# Designing a minibinder against lactoylglutathione lyase

The target is a lactoylglutathione lyase from Thermodesulfobacteriota. The site is a set of strands bearing hydrophobic side chains, bordered by loops and helices with many charged and polar groups.

Target sequence: MEVDHIGYVVLDMNTAVKKFTDIYGFILKDDIIYDPQQHVHLGMLSSSNGYQVELIQPIDKKSPSYDFMLKGGGFHHFCYKVENIDDSINRLKNSGHLLITRPVAAPLLDKRHVAFLFSKADKQIIELVETKER

Starting binder, 70 residues long: NPPLSGETPAERRARRRKRYDRALEKFEAKAEEYEKKLEEDASDEEAKERQLEAFRLYADVNYEQVLLLL

Predicted structure:
């Protein structure tokens, strides 16, 4: 599986974007958006060699990442590209993963379907993103 | 989860281990429960509430894991 991006939880979007762009040389790929379903601001950053960081700023306690932010934020998960999300979920469930969310369209990722799983071996949440075409 | 007064380093590691194990047990039990219910879940609101709870418990797991590793 190829990595699409990492999810990175921040307290303040403007401060984080400025740090990553001014200090670390990332490029903000698109306008900052608001996801009303997850109660977060989202921003996609790309390094000069193509590594992507999705900045996630929770707005309030209705955001799934709010407590993670309060406990320090930072790196939250890898997101992997998959051709067929349902097939990938089934394979991962057979290799020690628990499904956390069913596939839903993600506003920032061109409405591509995403799902979260938990790796029992790594004790980590992961995300999958379905490629739009084969 | 600062050191307690009079606590030895070994006692602190054991206390932090117990906190991590408890957080992980809570998270995994809920994650397994929710996975079983996802096939039965017709409501988007129920799915969102389950994600919210799972991610909150995960924040505890991650926090305790970092403290245990330091």
């Amino acid at each position: 599986m190829e990595v699409d991006h990492i999810g990175y939880v921040v307290l303040d979007m403007n401060t984080a974007v400025k740090k990553f762009t001014d200090i670390y040389g990332f490029i903000l790929k698109d306008d900052i958006i608001y996801d009303p379903q997850q109660h977060v601001h989202l921003g996609m950053l790309s390094s000069s060699n193509g590594y992507q960081v999705e900045l996630i700023q929770p707005i309030d306690k209705k955001s799934p990442s709010y407590d993670f932010m309060l406990k320090g934020g930072g790196f939250h998960h890898f997101c992997y590209k998959v051709e067929n999300i349902d097939d990938s979920i089934n394979r991962l469930k057979n290799s020690g993963h628990l499904l956390i969310t069913r596939p839903v369209a993600a506003p920032l990722l061109d409405k591509r379907h995403v799902a979260f799983l938990f790796s029992k071996a790594d004790k980590q949440i992961i995300e999958l993103v379905e490629t739009k075409e084969r | 989860n600062p050191p307690l007064s009079g606590e030895t380093p070994a006692e602190r590691r054991a206390r932090r281990r117990k906190r991590y194990d408890r957080a992980l047990e809570k998270f995994e039990a809920k994650a397994e429960e929710y996975e079983k219910k996802l096939e039965e879940d017709a409501s988007d609101e129920e799915a969102k509430e389950r994600q919210l709870e799972a991610f909150r418990l995960y924040a505890d797991v991650n926090y305790e894991q970092v403290l245990l590793l330091l």

All structures and binding outcomes here are computed predictions, not experimental measurements. The binder meets the site with two helices. Each trial alters the parent, meaning the best design so far, and only changes that improve on it are carried forward.

## Trial 1

Lys48Leu and Asp60Pro alter the binder's second helix, where Lys48 hydrogen-bonds to target Gln37 and Asp60 forms a salt bridge with target Lys71. The result is a poorer predicted binder. Leu48 rests against Gln37 without the hydrogen bond, and Pro60 makes no lasting contact. Lost polar interactions or proline's disruption of the helix could be responsible.

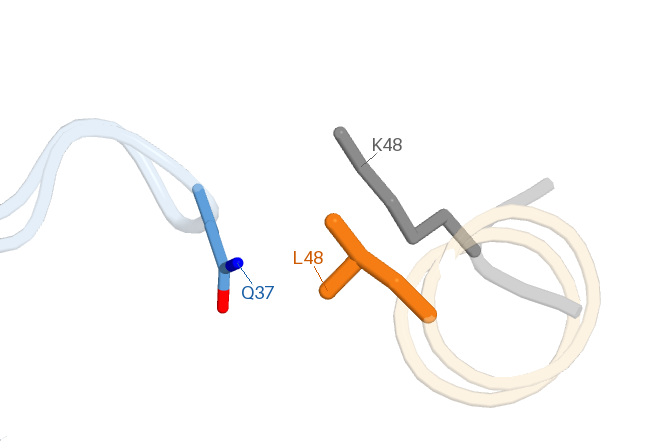
Lys48Leu beside target Gln37, with the old side chain gray, the new one orange and the target blue. The close-ups each come from a single predicted structure, whose polar contacts are dashed; only those that persist from model to model count as bonds in the text.

## Trial 2

Phe55Ile replaces a second-helix ring nestled among target Pro64, His76, Ile100, Phe116 and Ile125. This variant is a far poorer predicted binder. Of these partners, isoleucine keeps only Pro64 and Ile100, which suggests that it leaves a largely hydrophobic pocket underfilled.

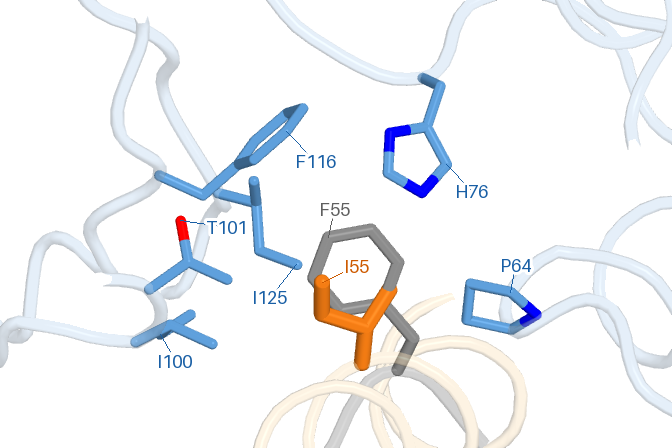
Phe55Ile among target Pro64, His76, Ile100, Phe116 and Ile125.

## Trial 3

Ala31Leu is paired with Ala59Phe. In the first helix, Ala31 grazes target Leu98, Leu99 and Ile100; in the second, Ala59 lies against target Asp67, Phe68 and Lys71. Together the changes give a much poorer predicted binder. Leu31 reaches target Leu98, Ile100 and Phe118, and Phe59 meets Pro64, Ser65, Phe68 and His76, but binder Glu32 loses a salt bridge and Glu35 a hydrogen bond. Bulk at either position may shift the helices.

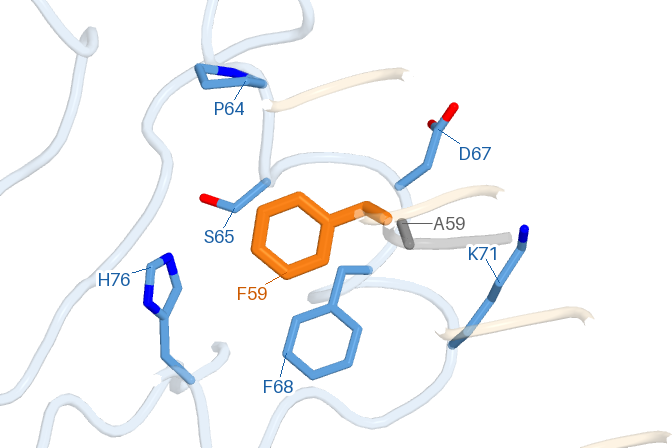
Ala59Phe with target Pro64, Ser65, Asp67, Phe68, Lys71 and His76.

## Trial 4

Glu35Trp changes a first-helix residue that touches target Lys93, Leu98 and Leu99 and hydrogen-bonds to the Leu99 backbone. The design is a poorer predicted binder. Tryptophan stays against Lys93 and Leu99 but loses Leu98 and the hydrogen bond, which probably depends on glutamate's ability to act as an acceptor.

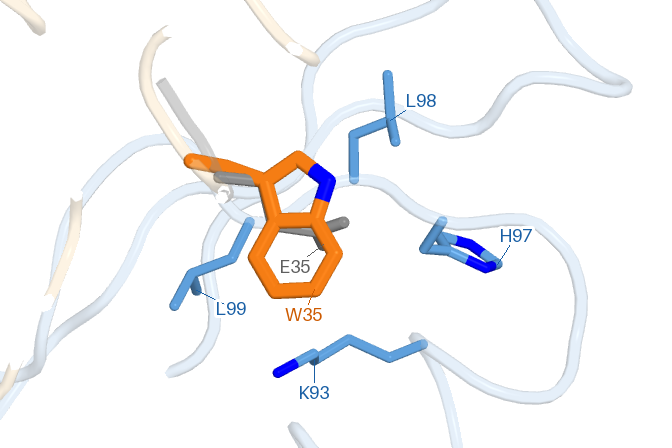
Glu35Trp beside target Lys93, His97, Leu98 and Leu99.

## Trial 5

Arg56Phe replaces a second-helix arginine that hydrogen-bonds to the backbone of target Lys61. Predicted binding is about the same, so the parent stays. The ring lies against target Pro64 and Asp67, and this packing may offset the lost bond.

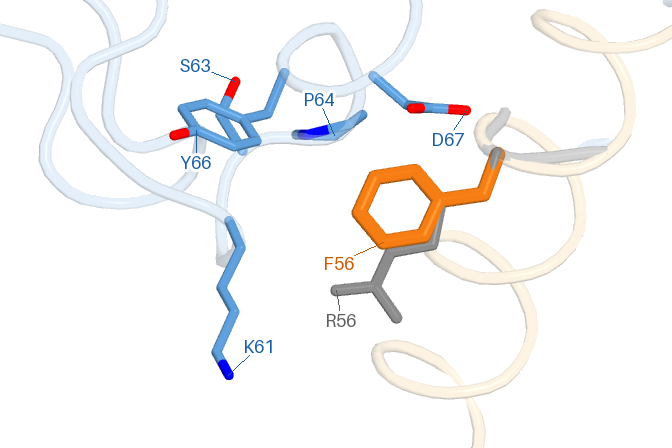
Arg56Phe near target Lys61, Pro64 and Asp67.

## Trial 6

Ala59Trp alone alters the alanine facing target Asp67, Phe68 and Lys71. It makes a poorer predicted binder. Tryptophan contacts target Ser65, Phe68 and His76, while binder Phe55 loses touch with His76. A large ring here seems to crowd its neighbor, consistent with trial 3.

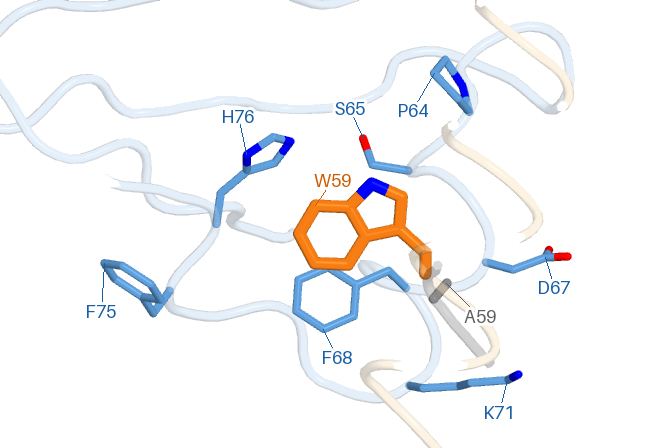
Ala59Trp with target Ser65, Asp67, Phe68, Lys71 and His76.

## Trial 7

Leu38Ile and Ala59Pro change a first-helix leucine touching target Leu99 and the alanine against target Asp67, Phe68 and Lys71. A far poorer predicted binder results. It cannot be placed reliably on the target, so contacts offer no explanation. Proline may distort the second helix, though its effect is not isolated.

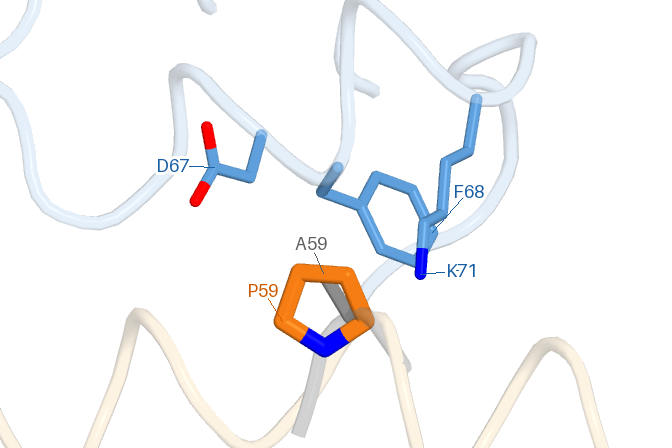
Ala59Pro with target Asp67, Phe68 and Lys71.

## Trial 8

Glu35Leu substitutes for the glutamate bonded to the backbone of target Leu99. This is a much poorer predicted binder. Leucine only brushes target Lys93 and Leu99, and binder Glu28 loses its hold on target Phe118 and Lys123. Like tryptophan, leucine cannot supply the hydrogen bond, and it apparently offers less packing in return.

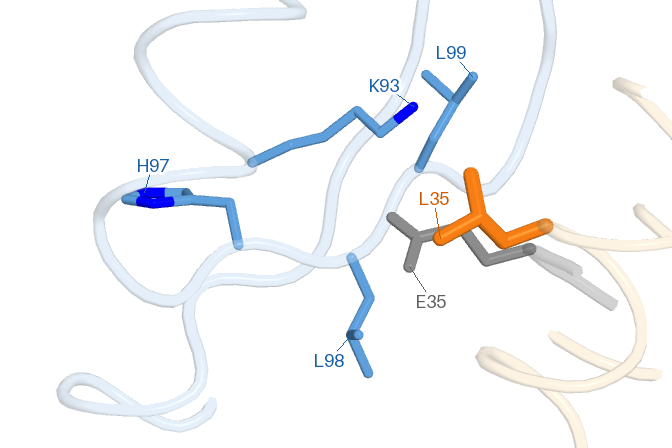
Glu35Leu beside target Lys93, His97, Leu98 and Leu99.

## Trial 9

Leu24Ala shortens a first-helix side chain lying against target Lys123. The variant is a far poorer predicted binder. Alanine still touches Lys123, while binder Phe55 loses target Ile100. The contacts do not readily explain so large an effect, although leucine may cover the lysine's hydrocarbon stem more fully.

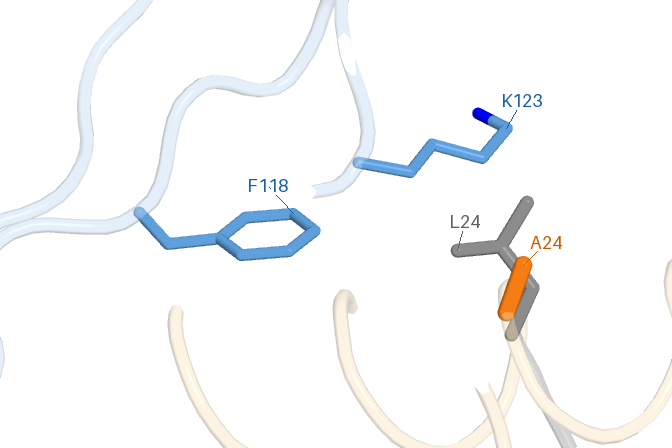
Leu24Ala near target Phe118 and Lys123.

## Trial 10

Glu35Phe puts a ring in place of the glutamate that meets target Lys93, Leu98 and Leu99. It yields a poorer predicted binder. Phenylalanine, like tryptophan, keeps Lys93 and Leu99 but gives up Leu98 and the backbone hydrogen bond. Aromatic packing seems to compensate only in part.

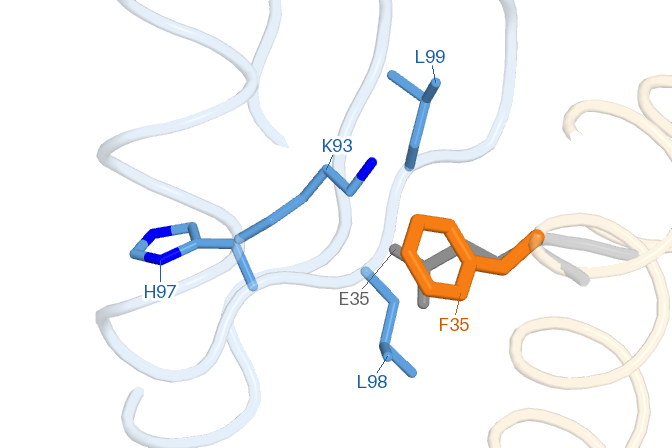
Glu35Phe beside target Lys93, His97, Leu98 and Leu99.

## Trial 11

Tyr34Thr and Lys48Tyr alter one residue in each helix. Tyr34 has no consistent target contact, and Lys48 hydrogen-bonds to target Gln37. The design is a better predicted binder and becomes the parent.

Thr34 touches target Ile100. Tyr48 hydrogen-bonds to the backbones of target Gln37 and Lys62 and leans on Pro64, so its rigid ring and hydroxyl may suit the space between these loops. Binder Leu38 also gains a backbone hydrogen bond to target Arg102. Neither change can be credited alone.

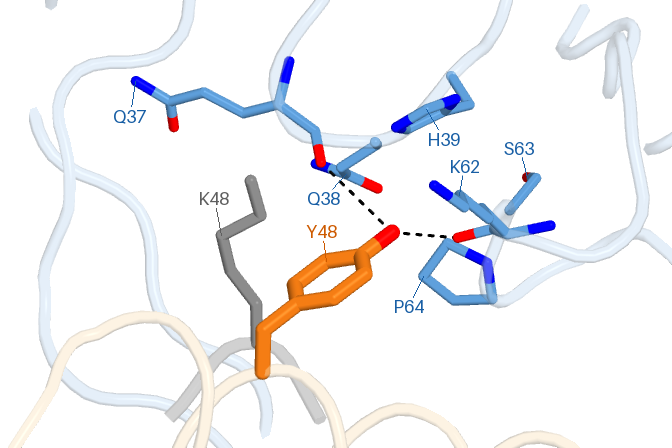
Lys48Tyr among target Gln37, Gln38, Lys62 and Pro64.

## Trial 12

Tyr20Phe and Leu38Ile both fall in the first helix. Tyr20 grazes target Lys123, and Leu38 now lies along target Leu99 through Arg102. Predicted binding is essentially unchanged, and the parent is retained. Phe20 remains peripheral, while Ile38 loses target Ile100 but keeps the backbone bond to Arg102. These conservative changes appear to preserve most of the fit.

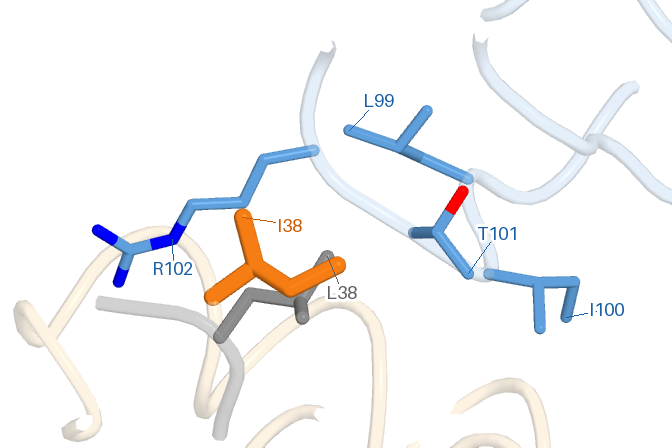
Leu38Ile along target Leu99, Ile100, Thr101 and Arg102.

## Trial 13

Tyr20Pro replaces the same tyrosine, in light contact with target Lys123. The outcome is a far poorer predicted binder. Proline finds no stable partner, binder Glu28 loses its salt bridge to Lys123, and binder Tyr58 loses its bond to the backbone of target Ile125. Lacking a backbone NH, proline probably disturbs the helix and thereby more distant contacts.

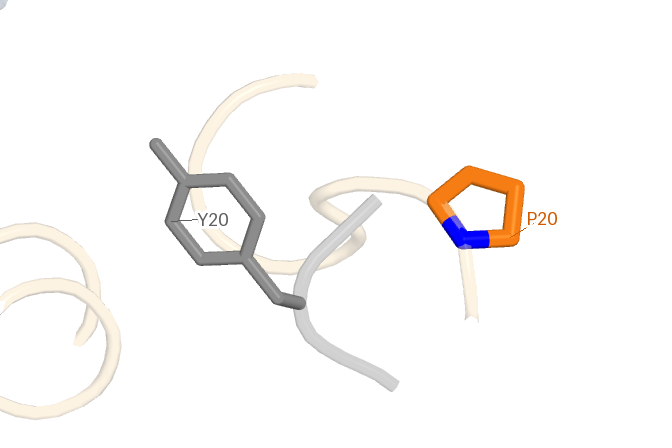
Tyr20Pro, with the old binder laid onto the new pose and no target residue close enough to draw.

## Trial 14

Phe55Val and Arg56Lys change adjacent residues. Phe55 occupies the pocket that includes target His76, Phe116 and Ile125, and Arg56 bonds to the backbone of target Lys61. The pair gives a much poorer predicted binder. Val55 touches only target Pro64, and Lys56 merely skims Lys61 and Asp67. An underfilled pocket would agree with trial 2, but the lysine may contribute.

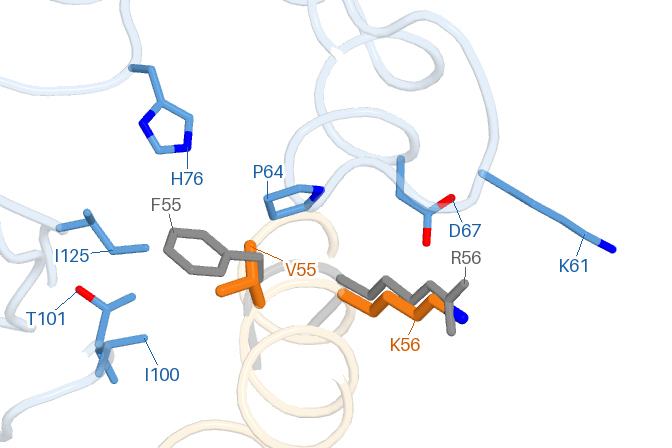
Phe55Val and Arg56Lys with target Lys61, Pro64, Asp67, His76, Ile100 and Ile125.

## Trial 15

Arg56Trp exchanges the arginine bonded to the backbone of target Lys61. The variant is a poorer predicted binder. Tryptophan instead bonds to the backbone of target Ser63 and touches Asp67, while binder Phe27 loses target Ile125. The contacts do not clearly explain why it fares worse than phenylalanine, which was tried in an earlier parent.

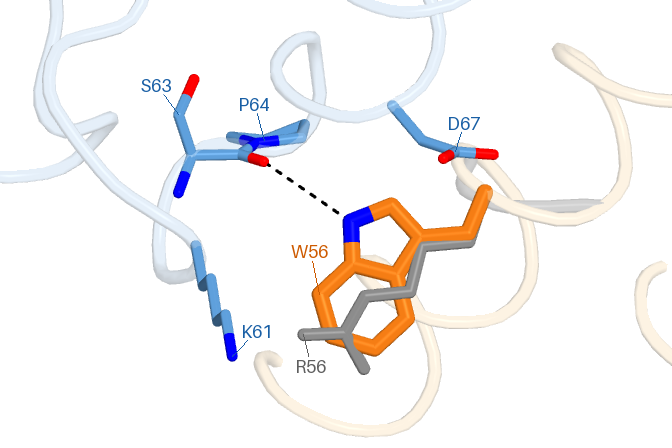
Arg56Trp near target Lys61, Ser63, Pro64 and Asp67.

## Trial 16

Gln51Tyr replaces a second-helix glutamine that now touches only target Thr101. This gives a better predicted binder, which becomes the parent. Tyr51 hydrogen-bonds to target Gln38 and fits against Pro64, Thr101 and Phe116, while binder Tyr48 settles against target Gln37 and Gln38. Tyrosine probably suits this boundary because its ring covers nonpolar surface while its hydroxyl reaches a polar loop.

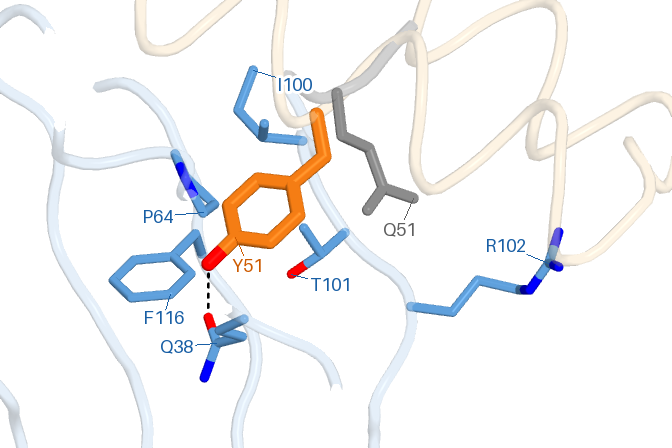
Gln51Tyr among target Gln38, Pro64, Thr101 and Phe116.

## Trial 17

Phe55Ser puts a small polar residue in place of the ring among target Pro64, His76, Ile100, Phe116 and Ile125. The design is a comparable predicted binder, and the parent stays. Serine keeps only Pro64, while binder Tyr51 gains Ile100. That tyrosine, absent in trials 2 and 14, may make the ring less necessary. Alternatively, the branched shapes of isoleucine and valine may have been part of their cost; an emptier pocket cannot be the whole explanation.

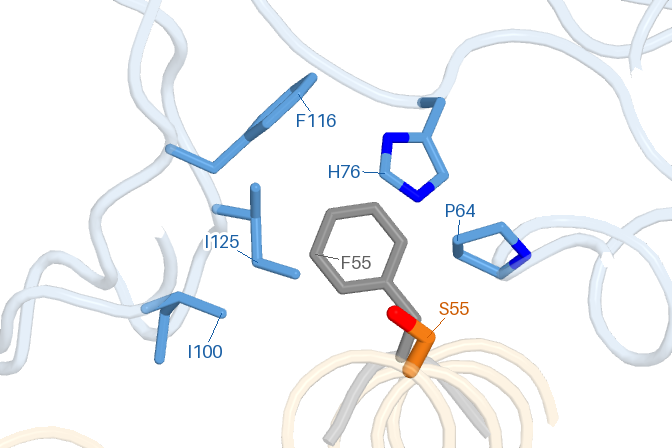
Phe55Ser among target Pro64, His76, Ile100, Phe116 and Ile125.

## Trial 18

Asp21Lys reverses the charge of a first-helix residue with no persistent target contact. Predicted binding is much the same, and the change is not kept. Lysine likewise finds no partner, which probably explains the tolerance, although binder Glu32 loses its salt bridge to target Lys120.

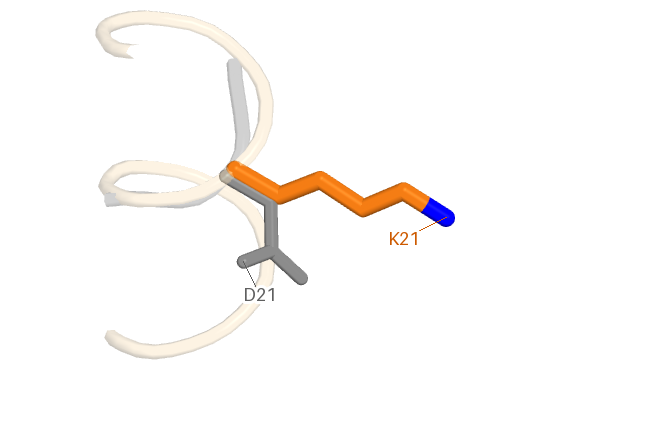
Asp21Lys, with no target residue close enough to draw.

## What the predictions favor

The best design comes from trial 16 and carries Tyr34Thr, Lys48Tyr and Gln51Tyr. It is a better predicted binder than the start, with a confidently modelled interface.

Final sequence: NPPLSGETPAERRARRRKRYDRALEKFEAKAEETEKKLEEDASDEEAYERYLEAFRLYADVNYEQVLLLL

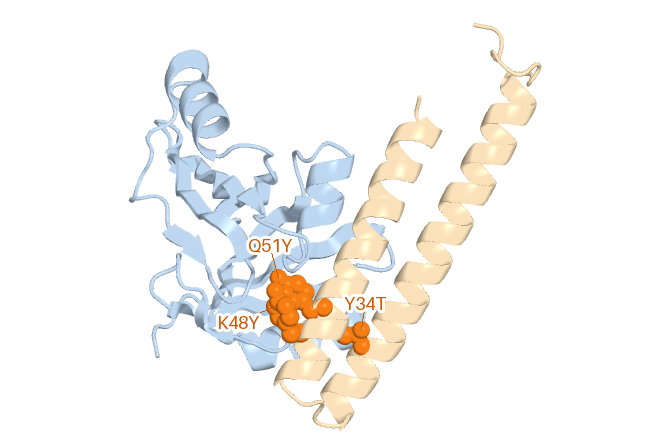
The final complex, with the target pale blue, the binder pale orange and side chains that differ from the start as orange spheres.

On the binder's second helix, the predictions favor side chains that both pack and hydrogen-bond at the target's loops: Tyr51, and Tyr48 as introduced alongside Thr34. Phe55 fills the hydrophobic pocket, though serine is tolerated with both tyrosines present, and position 59 appears to need a small residue such as alanine.

On the first helix, they favor leucine at 24 against target Lys123 and glutamate at 35 to bond with the backbone of target Leu99. Binder Phe27, Leu38 and Tyr58 add modelled packing, and acidic residues pair with the target's lysines and Arg102, although these roles are not tested individually.

The predictions argue against proline within the helices, large rings at 59, hydrophobic replacements at 35, alanine at 24, tryptophan at 56, and isoleucine or probably valine at 55.